Side-chain changes in a minibinder directed at an archaeal MobA-like protein

A site that combines exposed backbone, hydrophobic side chains and charges of both signs poses a mixed chemical problem: a binder must cover the nonpolar surface while replacing the hydrogen bonds that polar groups made with water. The site here belonged to an archaeal MobA-like NTP transferase domain-containing protein. All structures and effects on binding were computed by a predictive model, and none was measured.

Target sequence: MKAYIPVKTSERLPGKHLMKICGRPMLDIVREKLSQIGEVVILSKLNIPFPYEYDHSENIMELVYGLSMTNDSFMIVAGDMPFFTPKDLNIILSAFSGKSIVPVHNNGRMEPLFAIYSGRLEMGTNLRDMLRRSGFVGIDAGLFSKNAFFNVNTQSDLSKANEICKNCFE

Starting binder: MKVTAEDFDEGMETFLKIFDDEPGYDITDLGLDVKITIENGLKTLTFYYYDLDTKKDKEFSFIKKA

Here is the predicted structure of the unmutated complex.
Amino acid sequence: MKAYIPVKTSERLPGKHLMKICGRPMLDIVREKLSQIGEVVILSKLNIPFPYEYDHSENIMELVYGLSMTNDSFMIVAGDMPFFTPKDLNIILSAFSGKSIVPVHNNGRMEPLFAIYSGRLEMGTNLRDMLRRSGFVGIDAGLFSKNAFFNVNTQSDLSKANEICKNCFE
Amino acid sequence: MKVTAEDFDEGMETFLKIFDDEPGYDITDLGLDVKITIENGLKTLTFYYYDLDTKKDKEFSFIKKA
């Protein structure tokens, strides 16, 4: 499964993708875990010290739509989501059956930046609308590990992330 | 495979949270039907409904723990 990691500017935590989580740059953690399932492409509007392709899209919906025109299926994983496990990847990959598959929380919130996209997507007003128009399979977010979808956006998140690292060694 | 009342109610709640909260959508139960399949310890609920905005029959699947 080819995977794409979108990287964008963070006003709340500048340079966050290079900040160390569990002793490693956060982006490297995400990239390495995804490399177990296939080719990994980092998409960036920023100059970063990783091999990357330039992101020409104006927003994440346009990015996903454009990728759907040149790929039969692909995975999107946020560059600020360091705590998904190989088991979490196996859960979504094993459930993939040729239709886009997206984790959904009990309150209806989607995880579109930990999802497999497949087939021709229909443009919408936002990523959630595009998924509903195009059709998708929801998968219960409760099947995934406790911290799978934790995003690092602030200094407080970074501190919490390093606490999570302590628990991951148990 | 039998659809239990608990499975139907849980699946319906999830379906409505994804679709019924959208402004301008009214997908209330006009011909709604559900199918359940179980594979590898996972339960898939497939809902069949008529989408009033597109005027097409559609389906939505939701995967949960069996």

The binder had 66 residues, and every higher residue number below belongs to the target. Initially, Ser61 and Ile63 in the binder's third strand paired with the backbone of target Gly138 and Asp140, while its helix lay against Val104, Asn106, Arg132 and Phe136. Each step was compared with the parent, the best design up to that point.

Step 1 combined p.Phe19Tyr in the helix, p.Glu22Asp in the following loop and p.Phe60Glu in the third strand. Phe19 had rested on Arg132, Glu22 had formed a salt bridge with it, and Phe60 had covered Phe136 and Gly138. The calculation showed no clear preference, and the parent stayed. Tyr19 reached Phe136 and hydrogen-bonded to the Gly138 backbone, and Glu60 paired with Lys99, but Asp22 lost contact. Gains and losses may have cancelled.

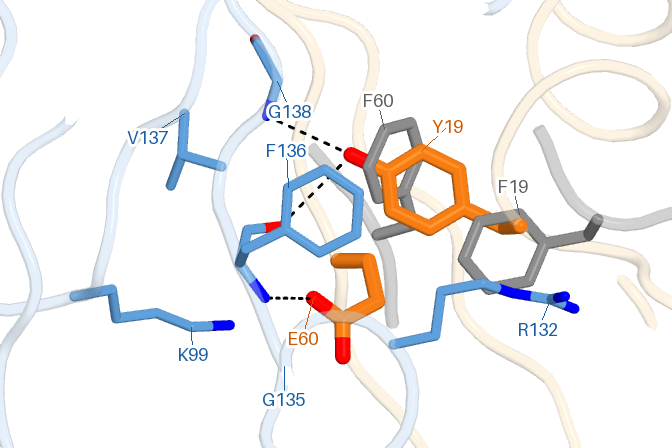
p.Phe60Glu and p.Phe19Tyr, with old side chains gray, new ones orange, and target residues including Lys99, Arg132 and Phe136 blue. In every panel, a dashed line is a polar contact in that particular model; the text follows the consensus of the predictions, so the two can differ.

Step 2 introduced p.Asp9Glu and p.Lys17Asn in the helix and p.Ser61Ile in the third strand. Asp9 had lacked a steady partner, Lys17 had contacted the Asn106 backbone and Asn107, and Ser61 had lain against Val137. The set was strongly favored by the calculation and became the parent. Glu9 remained unengaged, Asn17 added a backbone hydrogen bond to Arg128, and Ile18 reached Gly108. Ile61 kept serine's contacts, but its branched hydrocarbon probably suited both the strand and Val137 better.

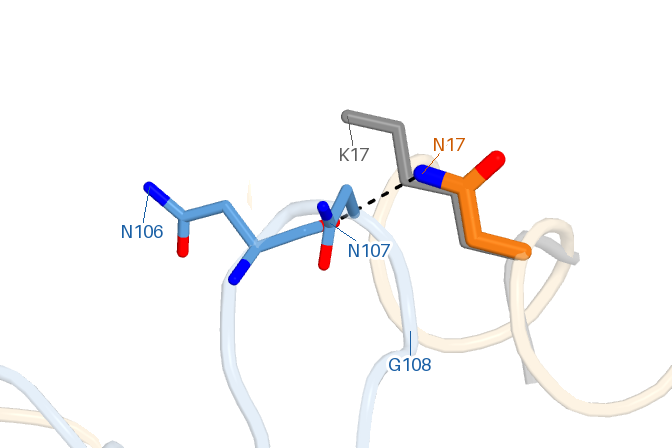
p.Lys17Asn beside target Asn106, Asn107 and Gly108.

In step 3, p.Glu10Lys reversed the charge at a helix position without a steady target contact. By the model, this variant was far less likely to bind, and it was dropped. Lys10 only grazed Asn106, which did not explain the penalty.

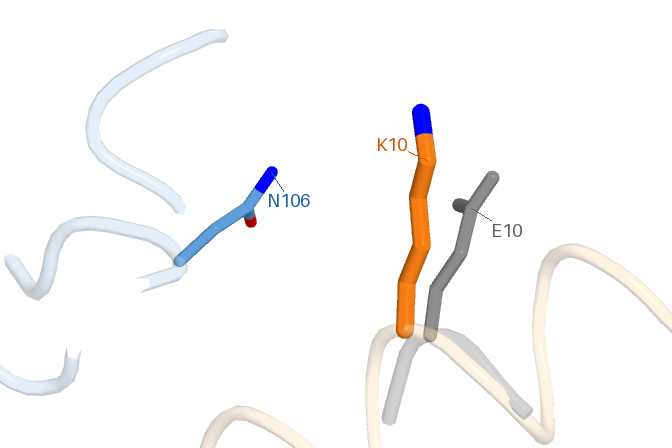
p.Glu10Lys near target Asn106.

Step 4, p.Asp21Ile, replaced a loop residue that had formed a salt bridge with Arg132. It was computed to be favorable and was carried forward. Ile21 had no lasting contact, but neighboring Asp20 now paired with Arg128 and Arg132, and Lys65 gained a backbone hydrogen bond to Asp140. The benefit was probably indirect, with the loop presenting a better-placed carboxylate to the arginines.

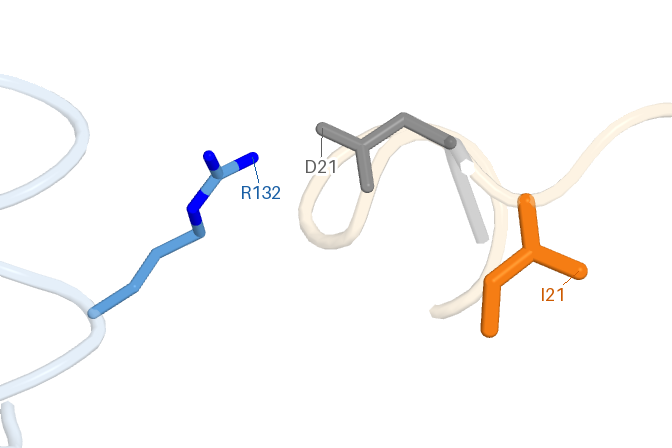
p.Asp21Ile near target Arg132.

Step 5 made p.Lys64Arg in the third strand, where lysine had brushed Asp140. The calculation strongly disfavored it, so Lys64 stayed. Arg64 lay against Asp140 without a salt bridge, and the backbone bond from Lys65 to that residue disappeared. The bulkier guanidinium may have disturbed the end of the strand.

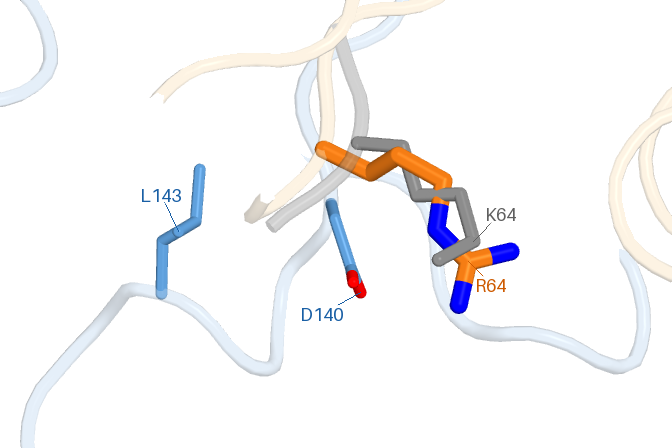
p.Lys64Arg with target Asp140 and Leu143.

In step 6, p.Phe19Glu exchanged the helix ring resting on Arg132 for an acid. The mutation was computed to be highly unfavorable and was discarded. The model could not place the binder reliably, suggesting that a complementary charge was no substitute for aromatic packing against this arginine.

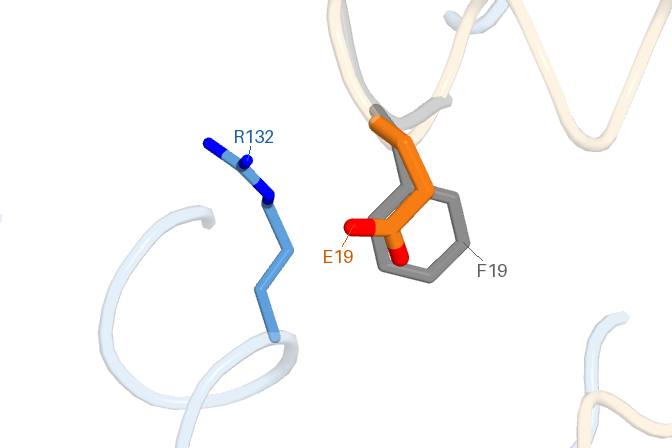
p.Phe19Glu beside target Arg132.

Step 7, p.Phe62Tyr, added a hydroxyl to the strand ring covering Gly138 and Asp140. Binding was about equally likely, by the model, and the parent was retained. Tyr62 kept those contacts and also touched Val104, so the shared ring apparently did the same job.

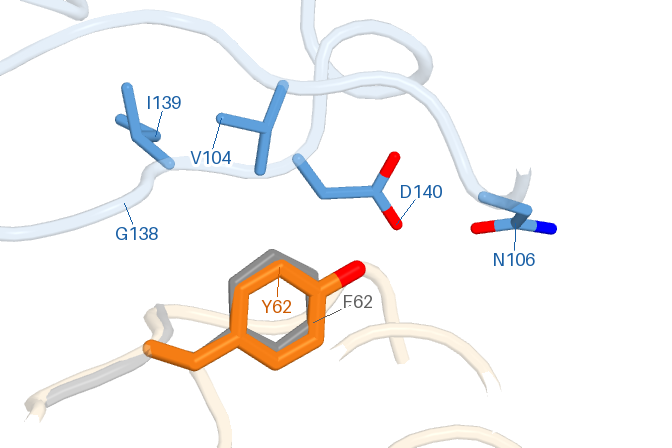
p.Phe62Tyr among target Val104, Gly138 and Asp140.

Step 8 joined p.Phe19Tyr, p.Ile61Phe, p.Phe62Met and p.Lys65Gly. Phe19 had touched Arg132, Ile61 Val137, and Phe62 Gly138 and Asp140, while Lys65, in the binder's tail, had contacted Asp140, Gly142 and Leu143. The combination was heavily disfavored by the calculation and set aside. No dependable bound structure emerged. Altered strand packing and a more flexible tail were possible causes that could not be separated.

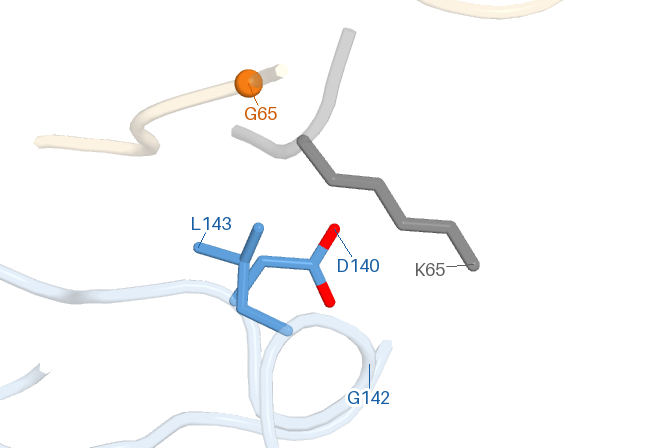
p.Lys65Gly superposed on the parent's pose, with target Asp140, Gly142 and Leu143.

Step 9 paired p.Thr14Asn and p.Ile18Leu in the helix with p.Phe62Tyr and p.Ile63Val in the third strand. Thr14 had skimmed Val104, His105 and Asn106, and Ile18 had met Val104, Arg128 and Arg132. Phe62 had covered Gly138 and Asp140, and Ile63 Val137 and Ile139. The model judged binding much less likely, and the parent stood. The binder's placement was uncertain, perhaps because helix and strand packing changed together.

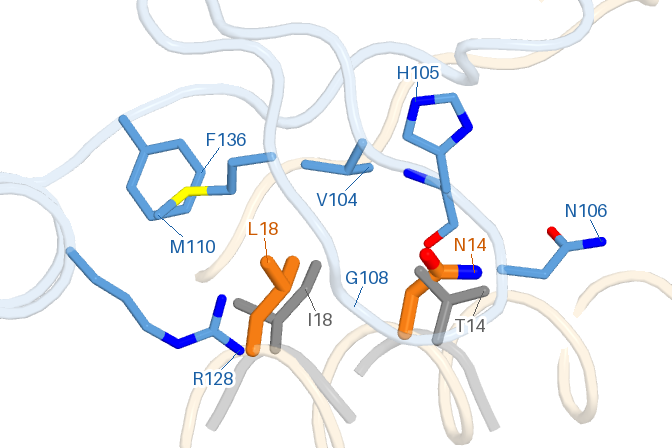
p.Ile18Leu and p.Thr14Asn near target Val104, Asn106, Arg128 and Phe136.

Step 10 comprised p.Phe19Met, p.Leu42Gly, p.Phe62Leu and p.Lys65Phe. Leu42, in the second strand, had shared Leu143 with Lys65, while Phe19 had covered Arg132 and Phe62 Gly138 and Asp140. Computed to be very unfavorable, the set was not kept. Its contacts could not be assigned, although losing both rings and putting glycine in a strand plausibly cost packing and stability.

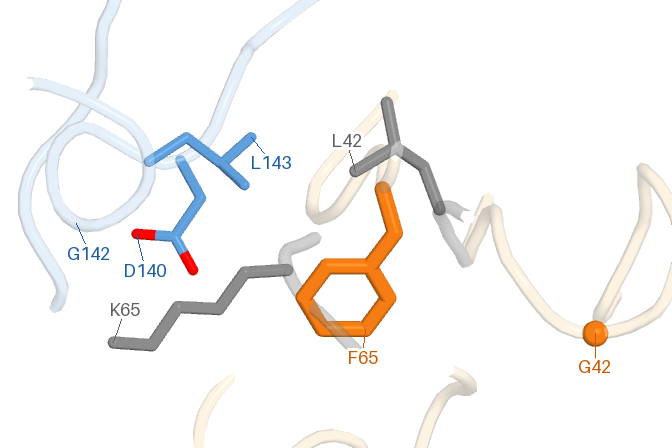
p.Lys65Phe and p.Leu42Gly overlaid on the parent's pose, with target Asp140, Gly142 and Leu143.

In step 11, p.Ile38Val shortened a first-strand residue with no steady target partner. The calculation disfavored it, and isoleucine remained. Val38 was also unengaged, but binder Glu10 approached the like-charged Asp140, Lys65 lost its backbone bond there, and Ile18 leaned on Arg132. A shift within the binder may have spread to the interface.

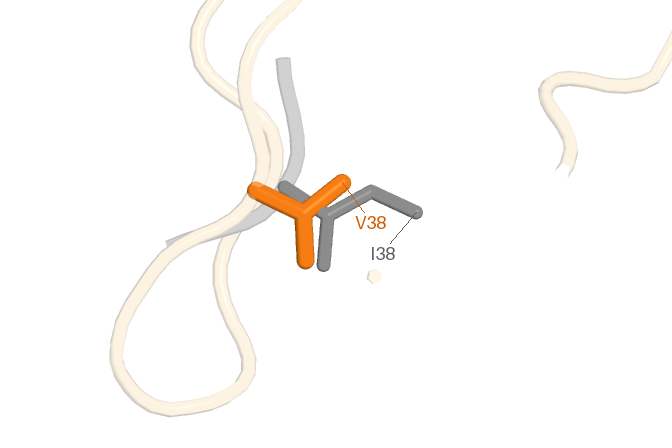
p.Ile38Val, with no target residue close enough to be drawn.

Step 12 made p.Lys65Arg at the tail position contacting Asp140, Gly142 and Leu143. The result was computed to be roughly neutral, leaving the parent in place. Arg65 kept only the Leu143 contact, which suggested that the backbone bond to Asp140 was not decisive by itself.

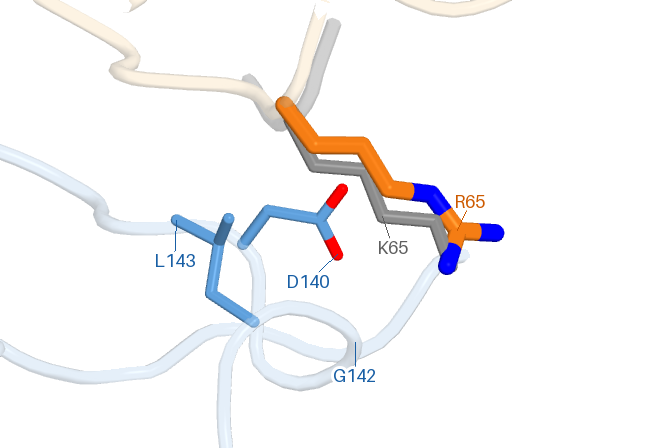
p.Lys65Arg beside target Asp140, Gly142 and Leu143.

Step 13, p.Ile61Ser, restored the original strand residue opposite Val137. The reversion was less likely to bind, by the model, and was rejected. Serine still touched Val137 and paired with Gly138, so isoleucine's advantage probably lay in greater nonpolar burial or strand propensity. This supported a share for Ile61 in the gain at step 2.

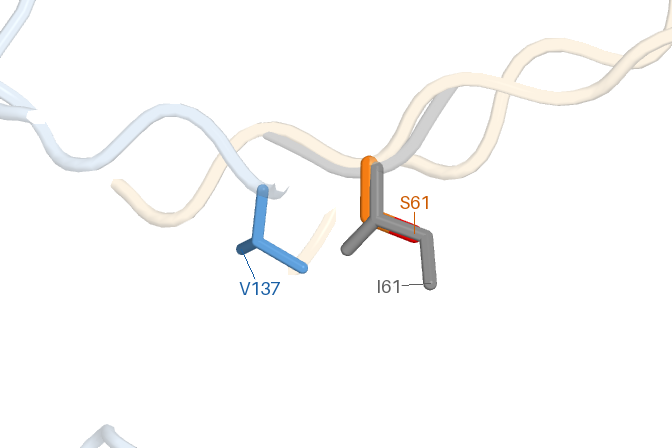
p.Ile61Ser against target Val137.

Step 14 brought together p.Glu13Arg, p.Asn17Ala, p.Ile63Pro and p.Lys65Arg. In the helix, Glu13 had grazed Asn106, and Asn17 had engaged Asn106, Asn107 and Arg128. Ile63 had paired with Gly138 and Asp140, and Lys65 had reached Asp140, Gly142 and Leu143. The calculation disfavored the set by a wide margin, and it was dropped. No reliable complex was obtained. Proline lacks the amide hydrogen needed for strand pairing and was a likely cause, though it was not tested alone.

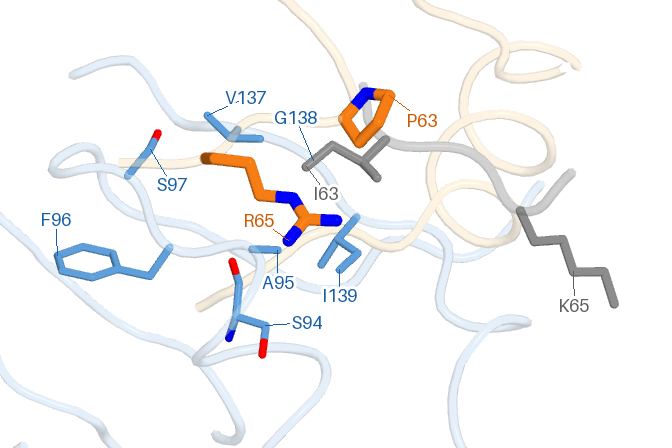
p.Ile63Pro and p.Lys65Arg placed on the parent's pose, near target Ala95, Val137, Gly138 and Ile139.

In step 15, p.Ile63Val trimmed the strand side chain lying on Val137 and Ile139. This was computed to be unfavorable, and Ile63 was kept. Val63 preserved the backbone pairing and Ile139 contact but no longer reached Val137, and Lys65 lost its bond to Asp140. New contacts from Thr14 to Asn106 and Phe62 to Val104 apparently did not compensate.

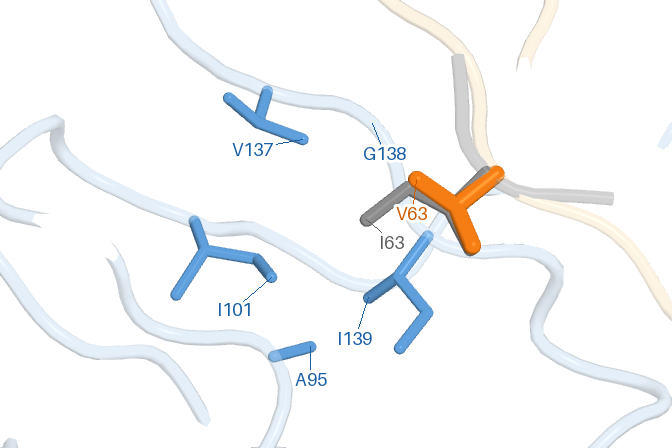
p.Ile63Val among target Ala95, Ile101, Val137 and Ile139.

Step 16 combined p.Glu13Leu, p.Ile18Val and p.Asp20Ser. Glu13 had brushed Asn106, the Ile18 side chain had met Val104, and Asp20 had bridged Arg128 and Arg132. Binding became less likely, by the model, and the parent was unchanged. Leu13 remained peripheral, Val18 touched Phe136 instead of Val104, and Ser20 offered only a hydrogen bond to Arg132. The lost salt bridges and altered packing may both have mattered.

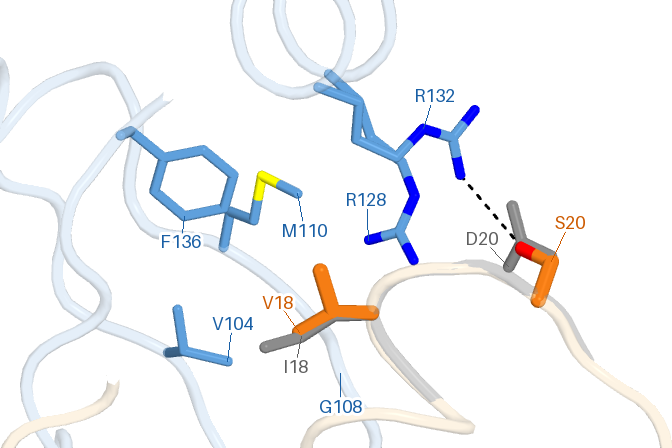
p.Ile18Val and p.Asp20Ser with target Val104, Arg128, Arg132 and Phe136.

Step 17 applied p.Phe19Tyr and p.Asp20Glu, at positions contacting the target arginines, with p.Phe62Val and p.Ile63Leu, which had lain along Val137 to Asp140. The group was computed to be strongly unfavorable and was discarded. Its binding geometry was unresolved. Charge and hydrophobic character were largely conserved, so side-chain shape may have been responsible.

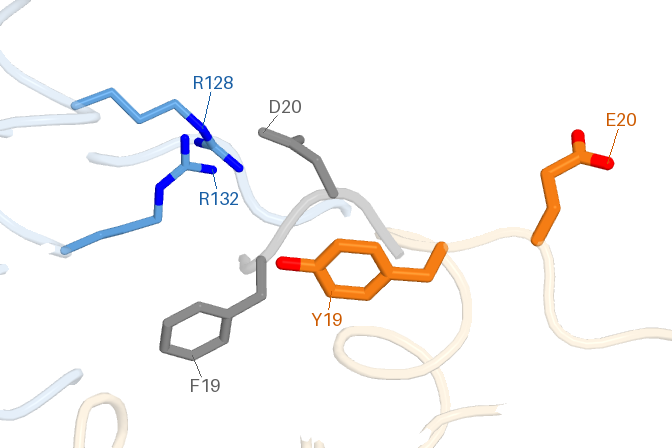
p.Asp20Glu and p.Phe19Tyr superposed on the parent's pose, beside target Arg128 and Arg132.

Step 18 introduced p.Glu10Lys, p.Thr14Val, p.Phe62Tyr and p.Lys64Met. Glu10 had lacked a steady contact, Thr14 had skimmed Val104 to Asn106, Phe62 had covered Gly138 and Asp140, and Lys64 had brushed Asp140. The calculation favored this set, which became the parent. Lys10 formed a salt bridge with Asp140, Tyr62 hydrogen-bonded to the same residue, and Met64 only grazed it. Val14 settled against Asn106, and Lys65 bonded to the Gyl142 backbone. Alone, Lys10 had been strongly disfavored and Tyr62 neutral, so the mutations may have cooperated around Asp140, but none could be credited individually.

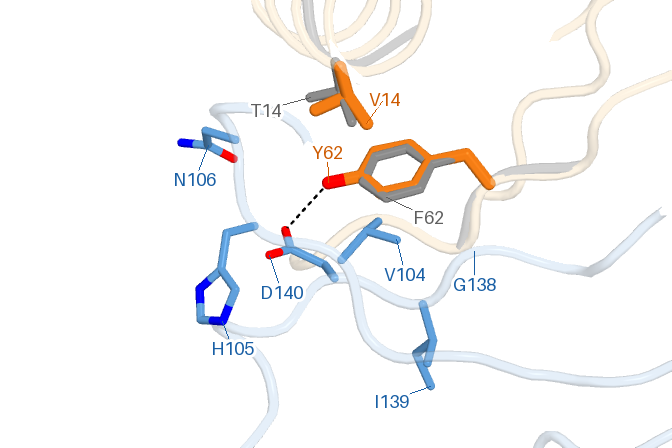
p.Phe62Tyr and p.Thr14Val with target Val104, Asn106, Gly138 and Asp140.

The best design carried the mutations of steps 2, 4 and 18. By the model, it was far more likely to bind than the starting binder, and its interface was predicted with confidence.

Final binder: MKVTAEDFEKGMEVFLNIFDIEPGYDITDLGLDVKITIENGLKTLTFYYYDLDTKKDKEFIYIMKA

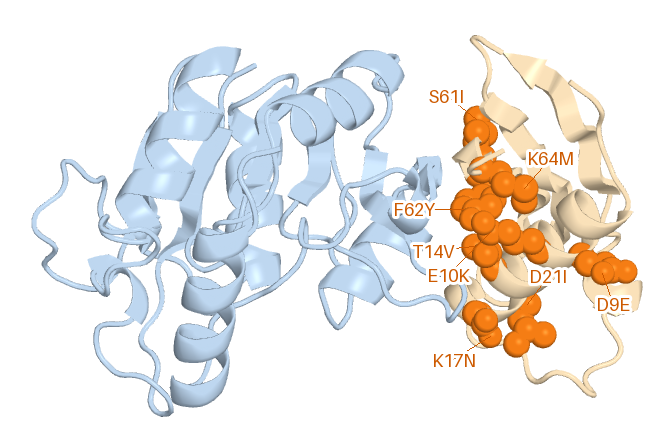
The whole final complex, with the target pale blue, the binder pale orange and side chains that differ from the start as orange spheres.

Overall, the predictions favored a binder strand paired with the backbone of target Gly138 and Asp140, with isoleucines at 61 and 63 covering Val137 and Ile139 and an aromatic ring at 62. Along the helix and adjoining loop, the preferred design held Asn17 near Asn106, Ile18 on Val104 and Phe136, an aromatic residue at 19 against Arg132, and Asp20 paired with Arg128 and Arg132, followed by isoleucine rather than another acid. Leu42 and a long basic residue at 65 covered Leu143. Lys10 and Tyr62 were favored as partners for Asp140 only in combination with Val14 and Met64. The calculations argued against an acid at 19, smaller side chains at 38, 61 or 63, arginine at 64, and lysine at 10 on its own, and, with less certain attribution, against proline or glycine in the contacting strands.